Mutating a minibinder against an ECF-type sigma factor

The target is an RNA polymerase ECF-type sigma factor from Bacillales: MKESRRDRLDDLYRHYARPLYYYLYKMSGSKETAEDLTQETFIKATVSLSFYKQEDVRAWLFKVARNAYLDEWRKRQRRNKIPFAGYLFSKGEMTSPYGLPEDSALKKESKEKVADLMSCLPEQYRSILYLREFESFSYSEIRETLDLSENQVKVTLHRARKKLAQLADEQWREEHD

The starting design is a minibinder of 75 residues: SEMTDAERKAKIKSLREKIAIFKKEKAKLQAELDALIASGDKSADGIARQNTLVDDVEDTANIITVKRIQIRALQ

This is the structural model for those sequences.
């Protein structure tokens, strides 16, 4: 091979570890969970034969990451624990026994308000808004990542935007005017 | 919510004005961050300030993104 598997994985890690972490952090609300799921994503990439044949590797990596998040969410639902996305986003950082300074910084008014808006959304809305609005994914990339048709992407994005806008109107009115 | 065309246009204008304010704030924060990095300050206070500025830039960028989404939802 001209390129080793290790060299390609190193390149993917350098390019995508940080965007994947931020995605998983916006989904889970927990730095620890985001770090763990980012690592799991790259472990899965390491063992996948289809990794060598992916022409749209970004969409594929984010699909793997999303599936890892959904698997974790399902496990937590079965244990009848605190709801994974919204509650863990706000509370997971607060339940640390040591009260890490980074957790305190995430409660700053600006961060907490954007995070609170995102936590009120269903997973699919959070994912599609993050991919489109924060990472500038094309519609083709979103179709592959979320397993949606082009029409479903358009409809879901429209509905997700409207829902986020409604939440912002309701929650930000008192604190910004 | 059922909004008149005049109310919708006024809200879009208000959101664009707020975005312009936040863009200026983001540019100021980015300039402070760039200057701190260029200074080479590796003291504990310097690193802590750098981390705060990174977070503040990201927070401001996220607010701008949400306001752009609000505009798109009105169009």
């Amino acid at each position: 091979m001209k390129e080793s598997r290790r060299d390609r994985l190193d390149d993917l890690y350098r390019h995508y570890a940080r965007p994947l972490y931020y995605y998983l952090y916006k989904m889970s609300g927990s730095k620890e969970t985001a770090e763990d799921l980012t690592q799991e994503t790259f472990i899965k990439a390491t063992v996948s034969l289809s990794f060598y044949k992916q022409e749209d590797v970004r969409a594929w990596l984010f699909k793997v990451a999303r599936n890892a998040y959904l698997d974790e969410w399902r496990k937590r639902q079965r244990r009848n624990k605190i709801p994974f996305a919204g509650y863990l986003f706000s509370k997971g950082e607060m339940t640390s026994p040591y009260g890490l300074p980074e957790d305190s910084a995430l409660k700053k008014e600006s961060k907490e308000k954007v995070a609170d808006l995102m936590s009120c959304l269903p997973e699919q809305y959070r994912s599609i808004l993050y991919l489109r609005e924060f990472e500038s994914f094309s519609y083709s990339e979103i179709r592959e990542t979320l397993d949606l048709s082009e029409n479903q992407v358009k409809v879901t994005l429209h509905r997700a935007r409207k829902k986020l806008a409604q939440l912002a109107d309701e929650q930000w009115r008192e604190e910004h005017d | 919510s059922e909004m008149t065309d005049a109310e919708r246009k006024a809200k879009i204008k208000s959101l664009r004005e707020k975005i312009a304010i936040f863009k200026k704030e983001k540019a100021k924060l980015q300039a402070e961050l760039d200057a701190l990095i260029a200074s080479g300050d590796k003291s504990a206070d310097g690193i802590a300030r750098q981390n705060t500025l990174v977070d503040d830039v990201e927070d401001t960028a996220n607010i701008i993104t949400v306001k752009r989404i609000q505009i798109r939802a009105l169009q």

The site is mostly helical. Helix 2 of the starting binder lies across the target's nonpolar Val114, Phe134, Leu164 and Trp172, among charged target residues such as Lys111, Glu133 and Arg161, while helix 1 reaches the target's Asp169. All structures and binding effects described here are model predictions, and none is an experimental finding. Each round makes one mutation in the parent, the best design so far.

Q: Round 1 makes K11R in helix 1, where the binder's Lys11 forms a salt bridge with the target's Asp169. Is predicted binding weaker or stronger?

A: Neither, and the parent stays. Arg11 forms the same salt bridge, which suggests that either positive side chain can serve this aspartate.

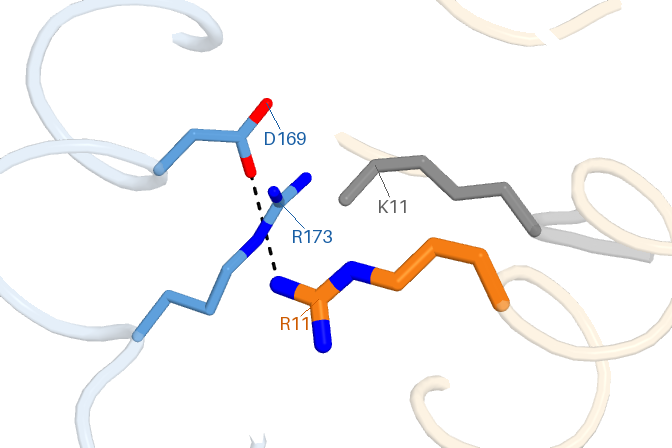
K11R is shown with the old side chain in gray, the new one in orange, and the target's Asp169 and Arg173 in blue. These views use one predicted model apiece and draw its polar contacts as dashes; the text goes by what most predictions agree on, which may be fewer bonds.

Q: The binder's Asn62, in helix 2, rests against the target's Val114 and Phe134. Does N62E bring about stronger predicted binding than the parent's?

A: Yes, stronger binding is predicted, and this variant becomes the parent. Glu62 keeps both contacts and adds a salt bridge with the target's Lys26. The likely benefit is a longer side chain that reaches a positive partner while its methylene groups stay against nonpolar surface. Elsewhere, the binder's Val54 meets the target's Arg18, and its Ile69 leaves the target's Leu164.

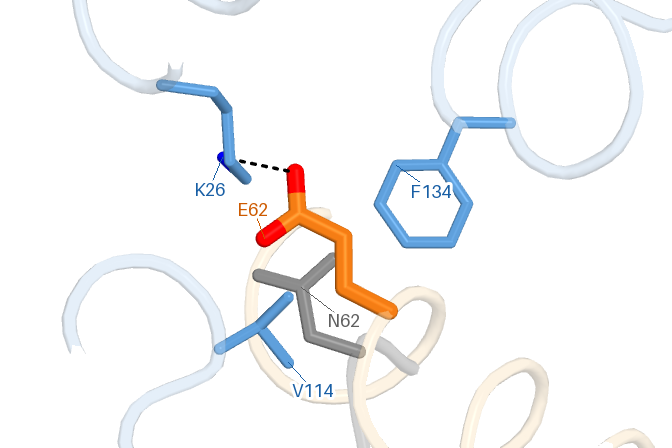
N62E is shown with the target's Lys26, Val114 and Phe134.

Q: In this parent, Asp55 of helix 2 hydrogen-bonds to the target's Tyr22. If the binder carried D55N, would its modelled binding get stronger?

A: No, modelled binding stays about the same, and Asp55 is retained. Asn55 only grazes Tyr22. The binder's Val54 loses the target's Arg18, while its Val66 gains the target's Leu164. Neither the charge nor the hydrogen bond at position 55 appears essential.

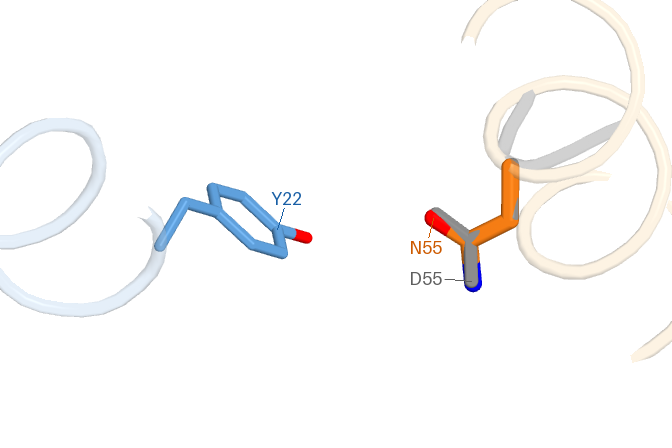
D55N is shown beside the target's Tyr22, with the old binder laid onto the new pose.

Q: The binder's Lys67, in helix 2, forms a salt bridge with Glu112 in a target loop. Would the K67Y variant be expected to bind better or worse than the parent?

A: Worse, by prediction, so it is dropped. Tyr67 hydrogen-bonds to the target's Ser110, and the binder shifts. Its Ile63 also loses Glu112, although its Asp59 and Ile69 pick up the target's Lys111 and Leu164. A neutral hydrogen bond is probably a poor replacement for the charge pair.

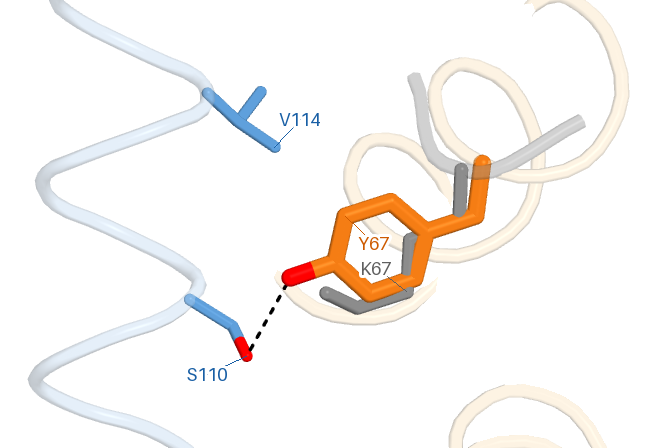
K67Y is shown with the target's Ser110 and Val114, with the old binder superimposed on the new pose.

Q: The binder's Lys18, in helix 1, lies against the target's loop residue Glu174 and forms a salt bridge with it. Is the binder with K18R predicted to be weaker or stronger?

A: Much weaker in the model, and the parent stands. Arg18 loses Glu174 and merely brushes the target's His176. The binder moves, separating its Ile63 and Lys67 from the target's Glu112, despite new contacts with the target's Lys111 and Leu164. Positive charge alone seems insufficient, perhaps because arginine's broad end does not fit where lysine's small amino group does.

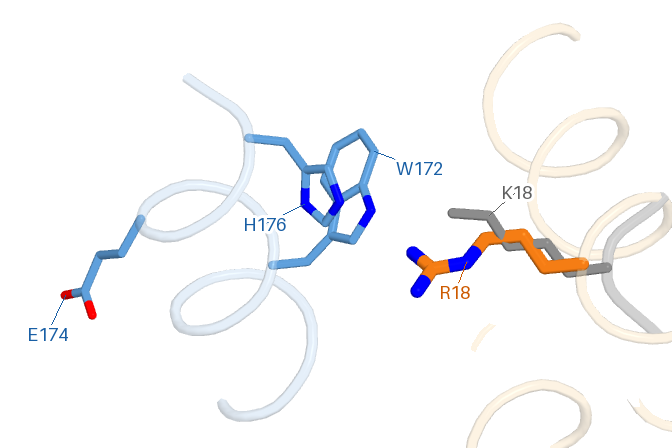
K18R is shown with the target's Trp172, Glu174 and His176.

Q: Round 6 returns to the binder's Asp55, the hydrogen-bond partner of the target's Tyr22. Does D55Y strengthen computed binding?

A: No, computed binding weakens, and Asp55 stays. Tyr55 finds no lasting partner, and the binder's Val54 parts from the target's Arg18. Asparagine gives up the same hydrogen bond and Val54 contact without a penalty, so those losses do not explain the result. The ring's bulk may be the difference.

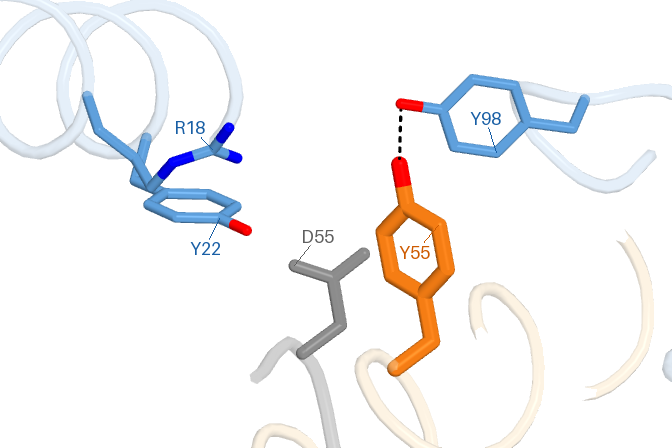
D55Y is shown with the target's Arg18, Tyr22 and Tyr98.

Q: K18Q puts a neutral amide in place of the binder lysine that pairs with the target's Glu174. If the binder carried it, would predicted binding get stronger?

A: No, it is predicted to weaken sharply, and Lys18 is kept. Gln18 has only a glancing contact with the target's Leu106, though the binder's Ile69 regains the target's Leu164. Both replacements at position 18 lose Glu174, suggesting that this pairing needs lysine's shape as well as its charge.

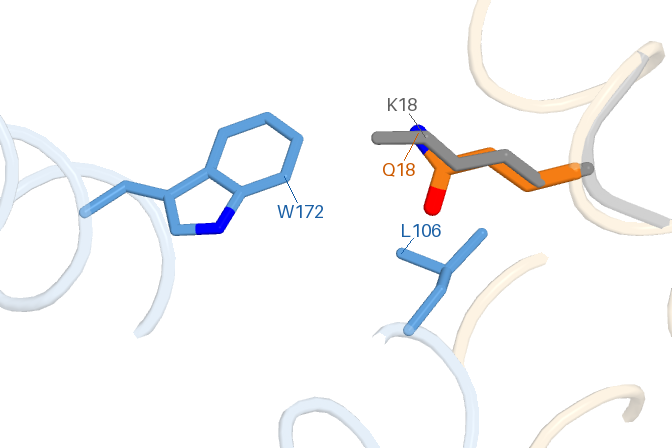
K18Q is shown with the target's Leu106 and Trp172, with the old binder laid onto the new pose.

Q: The binder's Gln70, in helix 2, sits against the target's Ala165 and Ala168 and hydrogen-bonds to its Asp169. Would the Q70Y variant bind better or worse in the model?

A: Far worse in the model, so the parent is unchanged. Tyr70 keeps those interactions and adds packing against the target's Asp169 and Trp172. The binder repositions, however, bringing its Ile69 to the target's Leu164 and breaking the hydrogen bond from its Asp55 to the target's Tyr22. The ring may gain local contact at the expense of the overall fit.

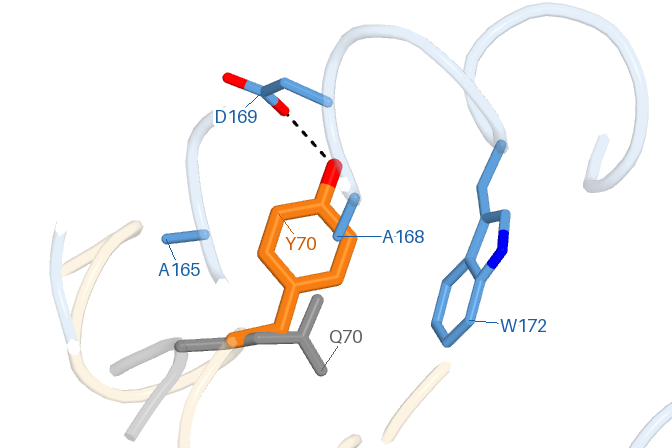
Q70Y is shown with the target's Ala165, Ala168, Asp169 and Trp172.

Q: The binder's Glu58, in helix 2, leans on the target's Tyr22. Is predicted binding weaker or stronger with E58Q?

A: Stronger, by prediction, and E58Q joins N62E in the new parent. Gln58 still leans on Tyr22, and the binder's Val66 now reaches the target's Leu164. Glutamine is nearly the same shape as glutamate, so a plausible reason is that a neutral amide costs less to shield from water beside an aromatic ring.

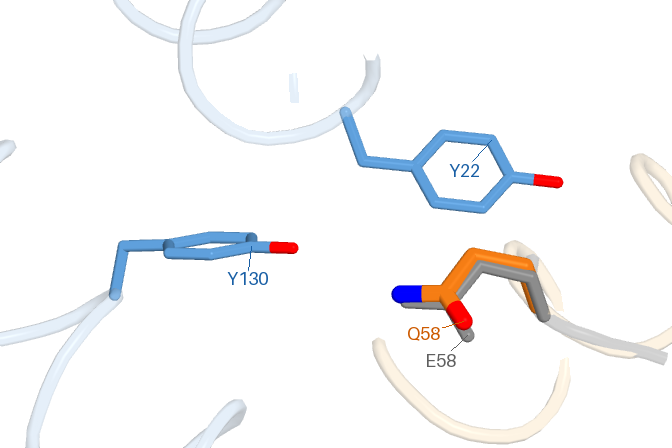
E58Q is shown with the target's Tyr22 and Tyr130.

Q: Q58V replaces the binder's new Gln58, which touches the target's Tyr22, with a short, branched side chain. Does it bring about stronger modelled binding than the parent's?

A: No, modelled binding weakens greatly, and Gln58 stays. Val58 still touches Tyr22, but the binder settles differently. Helix 2 gains contacts, including a salt bridge from Asp59 to the target's Lys111, while the binder's Lys11 and Lys18 lose their bridges to the target's Asp169 and Glu174. Fitting valine against Tyr22 may draw helix 1 away from its partners.

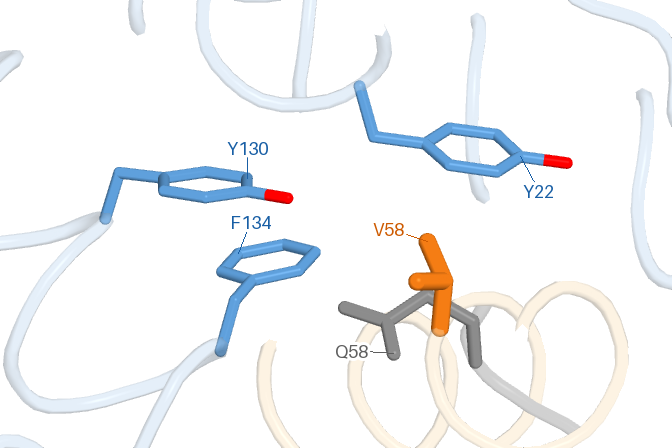
Q58V is shown with the target's Tyr22, Tyr130 and Phe134.

Q: The binder's Val66, in helix 2, nestles among the target's Val114, Leu164 and Trp172. If the binder carried V66I, would its computed binding get stronger?

A: No, computed binding weakens instead, and the mutation is discarded. Ile66 keeps Val114 and Trp172 and reaches the target's Leu117 and Phe134, but loses Leu164. This nonpolar hollow seems to suit valine's size, with little room for another carbon.

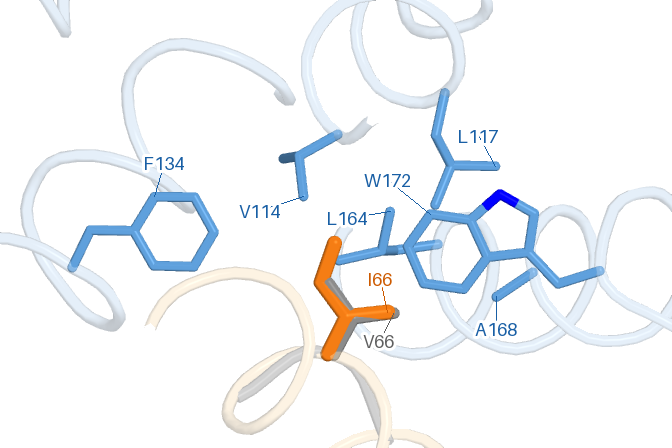
V66I is shown with the target's Val114, Leu117, Phe134, Leu164, Ala168 and Trp172.

Q: The binder's Val57, in helix 2, has no stable contact with the target. Would the V57I variant be expected to bind better or worse than the parent?

A: Neither; expected binding is about the same, and Val57 remains. Ile57 also finds no partner, so the added carbon probably has nothing to act on.

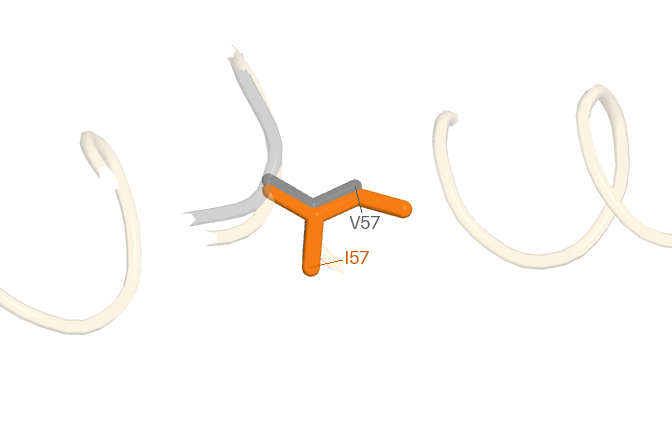
V57I is shown with no target residue close enough to draw.

Q: A48K adds a positive charge to helix 2, where the binder's Ala48 does not engage the target. Is predicted binding weaker or stronger?

A: Neither, and the parent is kept. Lys48 forms no persistent contact, and its charge is presumably too far from the target to matter.

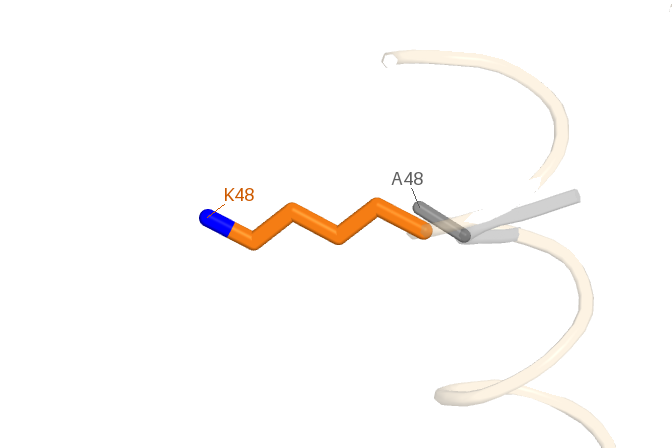
A48K is shown with no target residue within drawing range.

Q: The binder's Arg68, in helix 2, has no regular partner on the target. Does reversing its charge with R68E bring about stronger predicted binding?

A: No, predicted binding roughly matches the parent's, and Arg68 stays. Glu68 is likewise unengaged. Although its neighbours in the sequence meet the target, the turn of the helix probably points this side chain away.

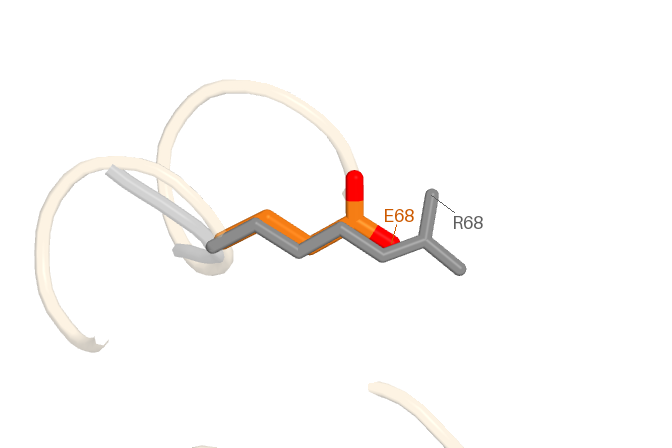
R68E is shown without target residues, as none lies close enough.

Q: The binder's Ile71, also in helix 2, makes no sustained contact with the target. If the binder carried I71V, would its modelled binding get stronger?

A: No, modelled binding stays about the same, and the mutation is not carried forward. Val71 remains off the interface, where trimming a carbon appears harmless.

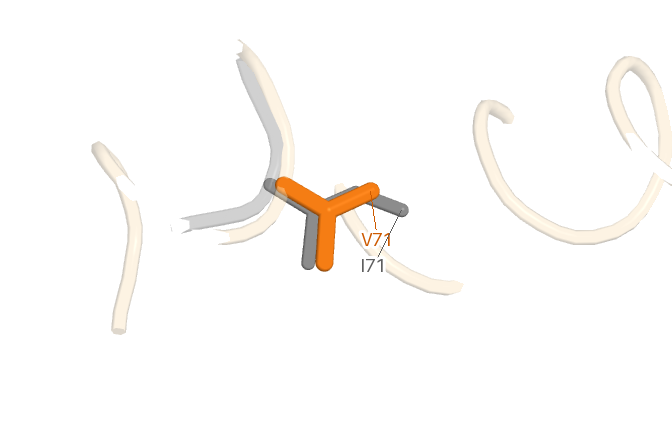
I71V is shown with no target residue near enough to include.

Q: Q58Y places an aromatic ring where the binder's Gln58 meets the target's Tyr22. Would this variant be predicted to bind better or worse than the parent?

A: Far worse, by prediction, so Gln58 is retained. Tyr58 still contacts Tyr22, but the binder reorients. Its Met3, Glu7 and Lys11 come against the target's Trp172, and the helix 1 salt bridges to the target's Asp169 and Glu174 break. As with valine, touching Tyr22 seems to count for less than doing so without displacing helix 1.

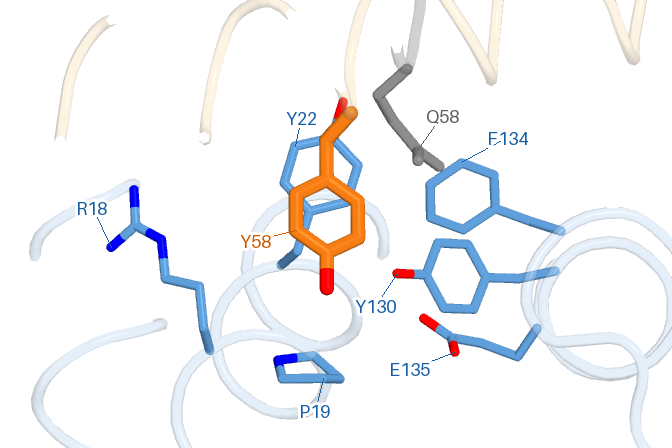
Q58Y is shown with the target's Arg18, Pro19, Tyr22, Tyr130, Phe134 and Glu135.

The best design overall carries N62E and E58Q. It is predicted to bind far better than the starting design, and its interface is modelled with confidence.

Its sequence is: SEMTDAERKAKIKSLREKIAIFKKEKAKLQAELDALIASGDKSADGIARQNTLVDDVQDTAEIITVKRIQIRALQ

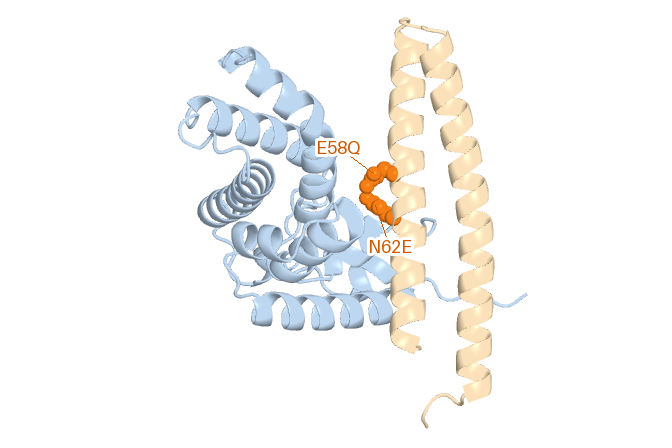
The whole final complex is shown with the target in pale blue, the binder in pale orange, and the side chains changed by N62E and E58Q as orange spheres.

Against this target, the predictions favor a helix that lays modestly sized side chains on the nonpolar patch. The binder's Ile63, Thr65 and Val66 together cover the target's Val114, Phe134, Leu164 and Trp172, with valine preferred to isoleucine at 66. On either side, they favor slender, neutral glutamines: Gln58 against the target's Tyr22, and Gln70 against its Ala165, Ala168 and Asp169. The binder's Ile69 and Arg72 meet the target's Glu133 and Arg161, but like positions 63 and 65 they are untested.

Around this core, the predictions favor matched charges: glutamate at binder position 62 for the target's Lys26, lysine at 67 for its Glu112, lysine specifically at 18 for its Glu174, and lysine or arginine at 11 for its Asp169. Binder position 55 accepts aspartate or asparagine, and the mutations tried at 48, 57, 68 and 71 make little difference. The predictions disfavor tyrosine at 55, 58, 67 and 70, valine at 58, and changes that add local contacts while breaking the salt bridge between the binder's Lys18 and the target's Glu174.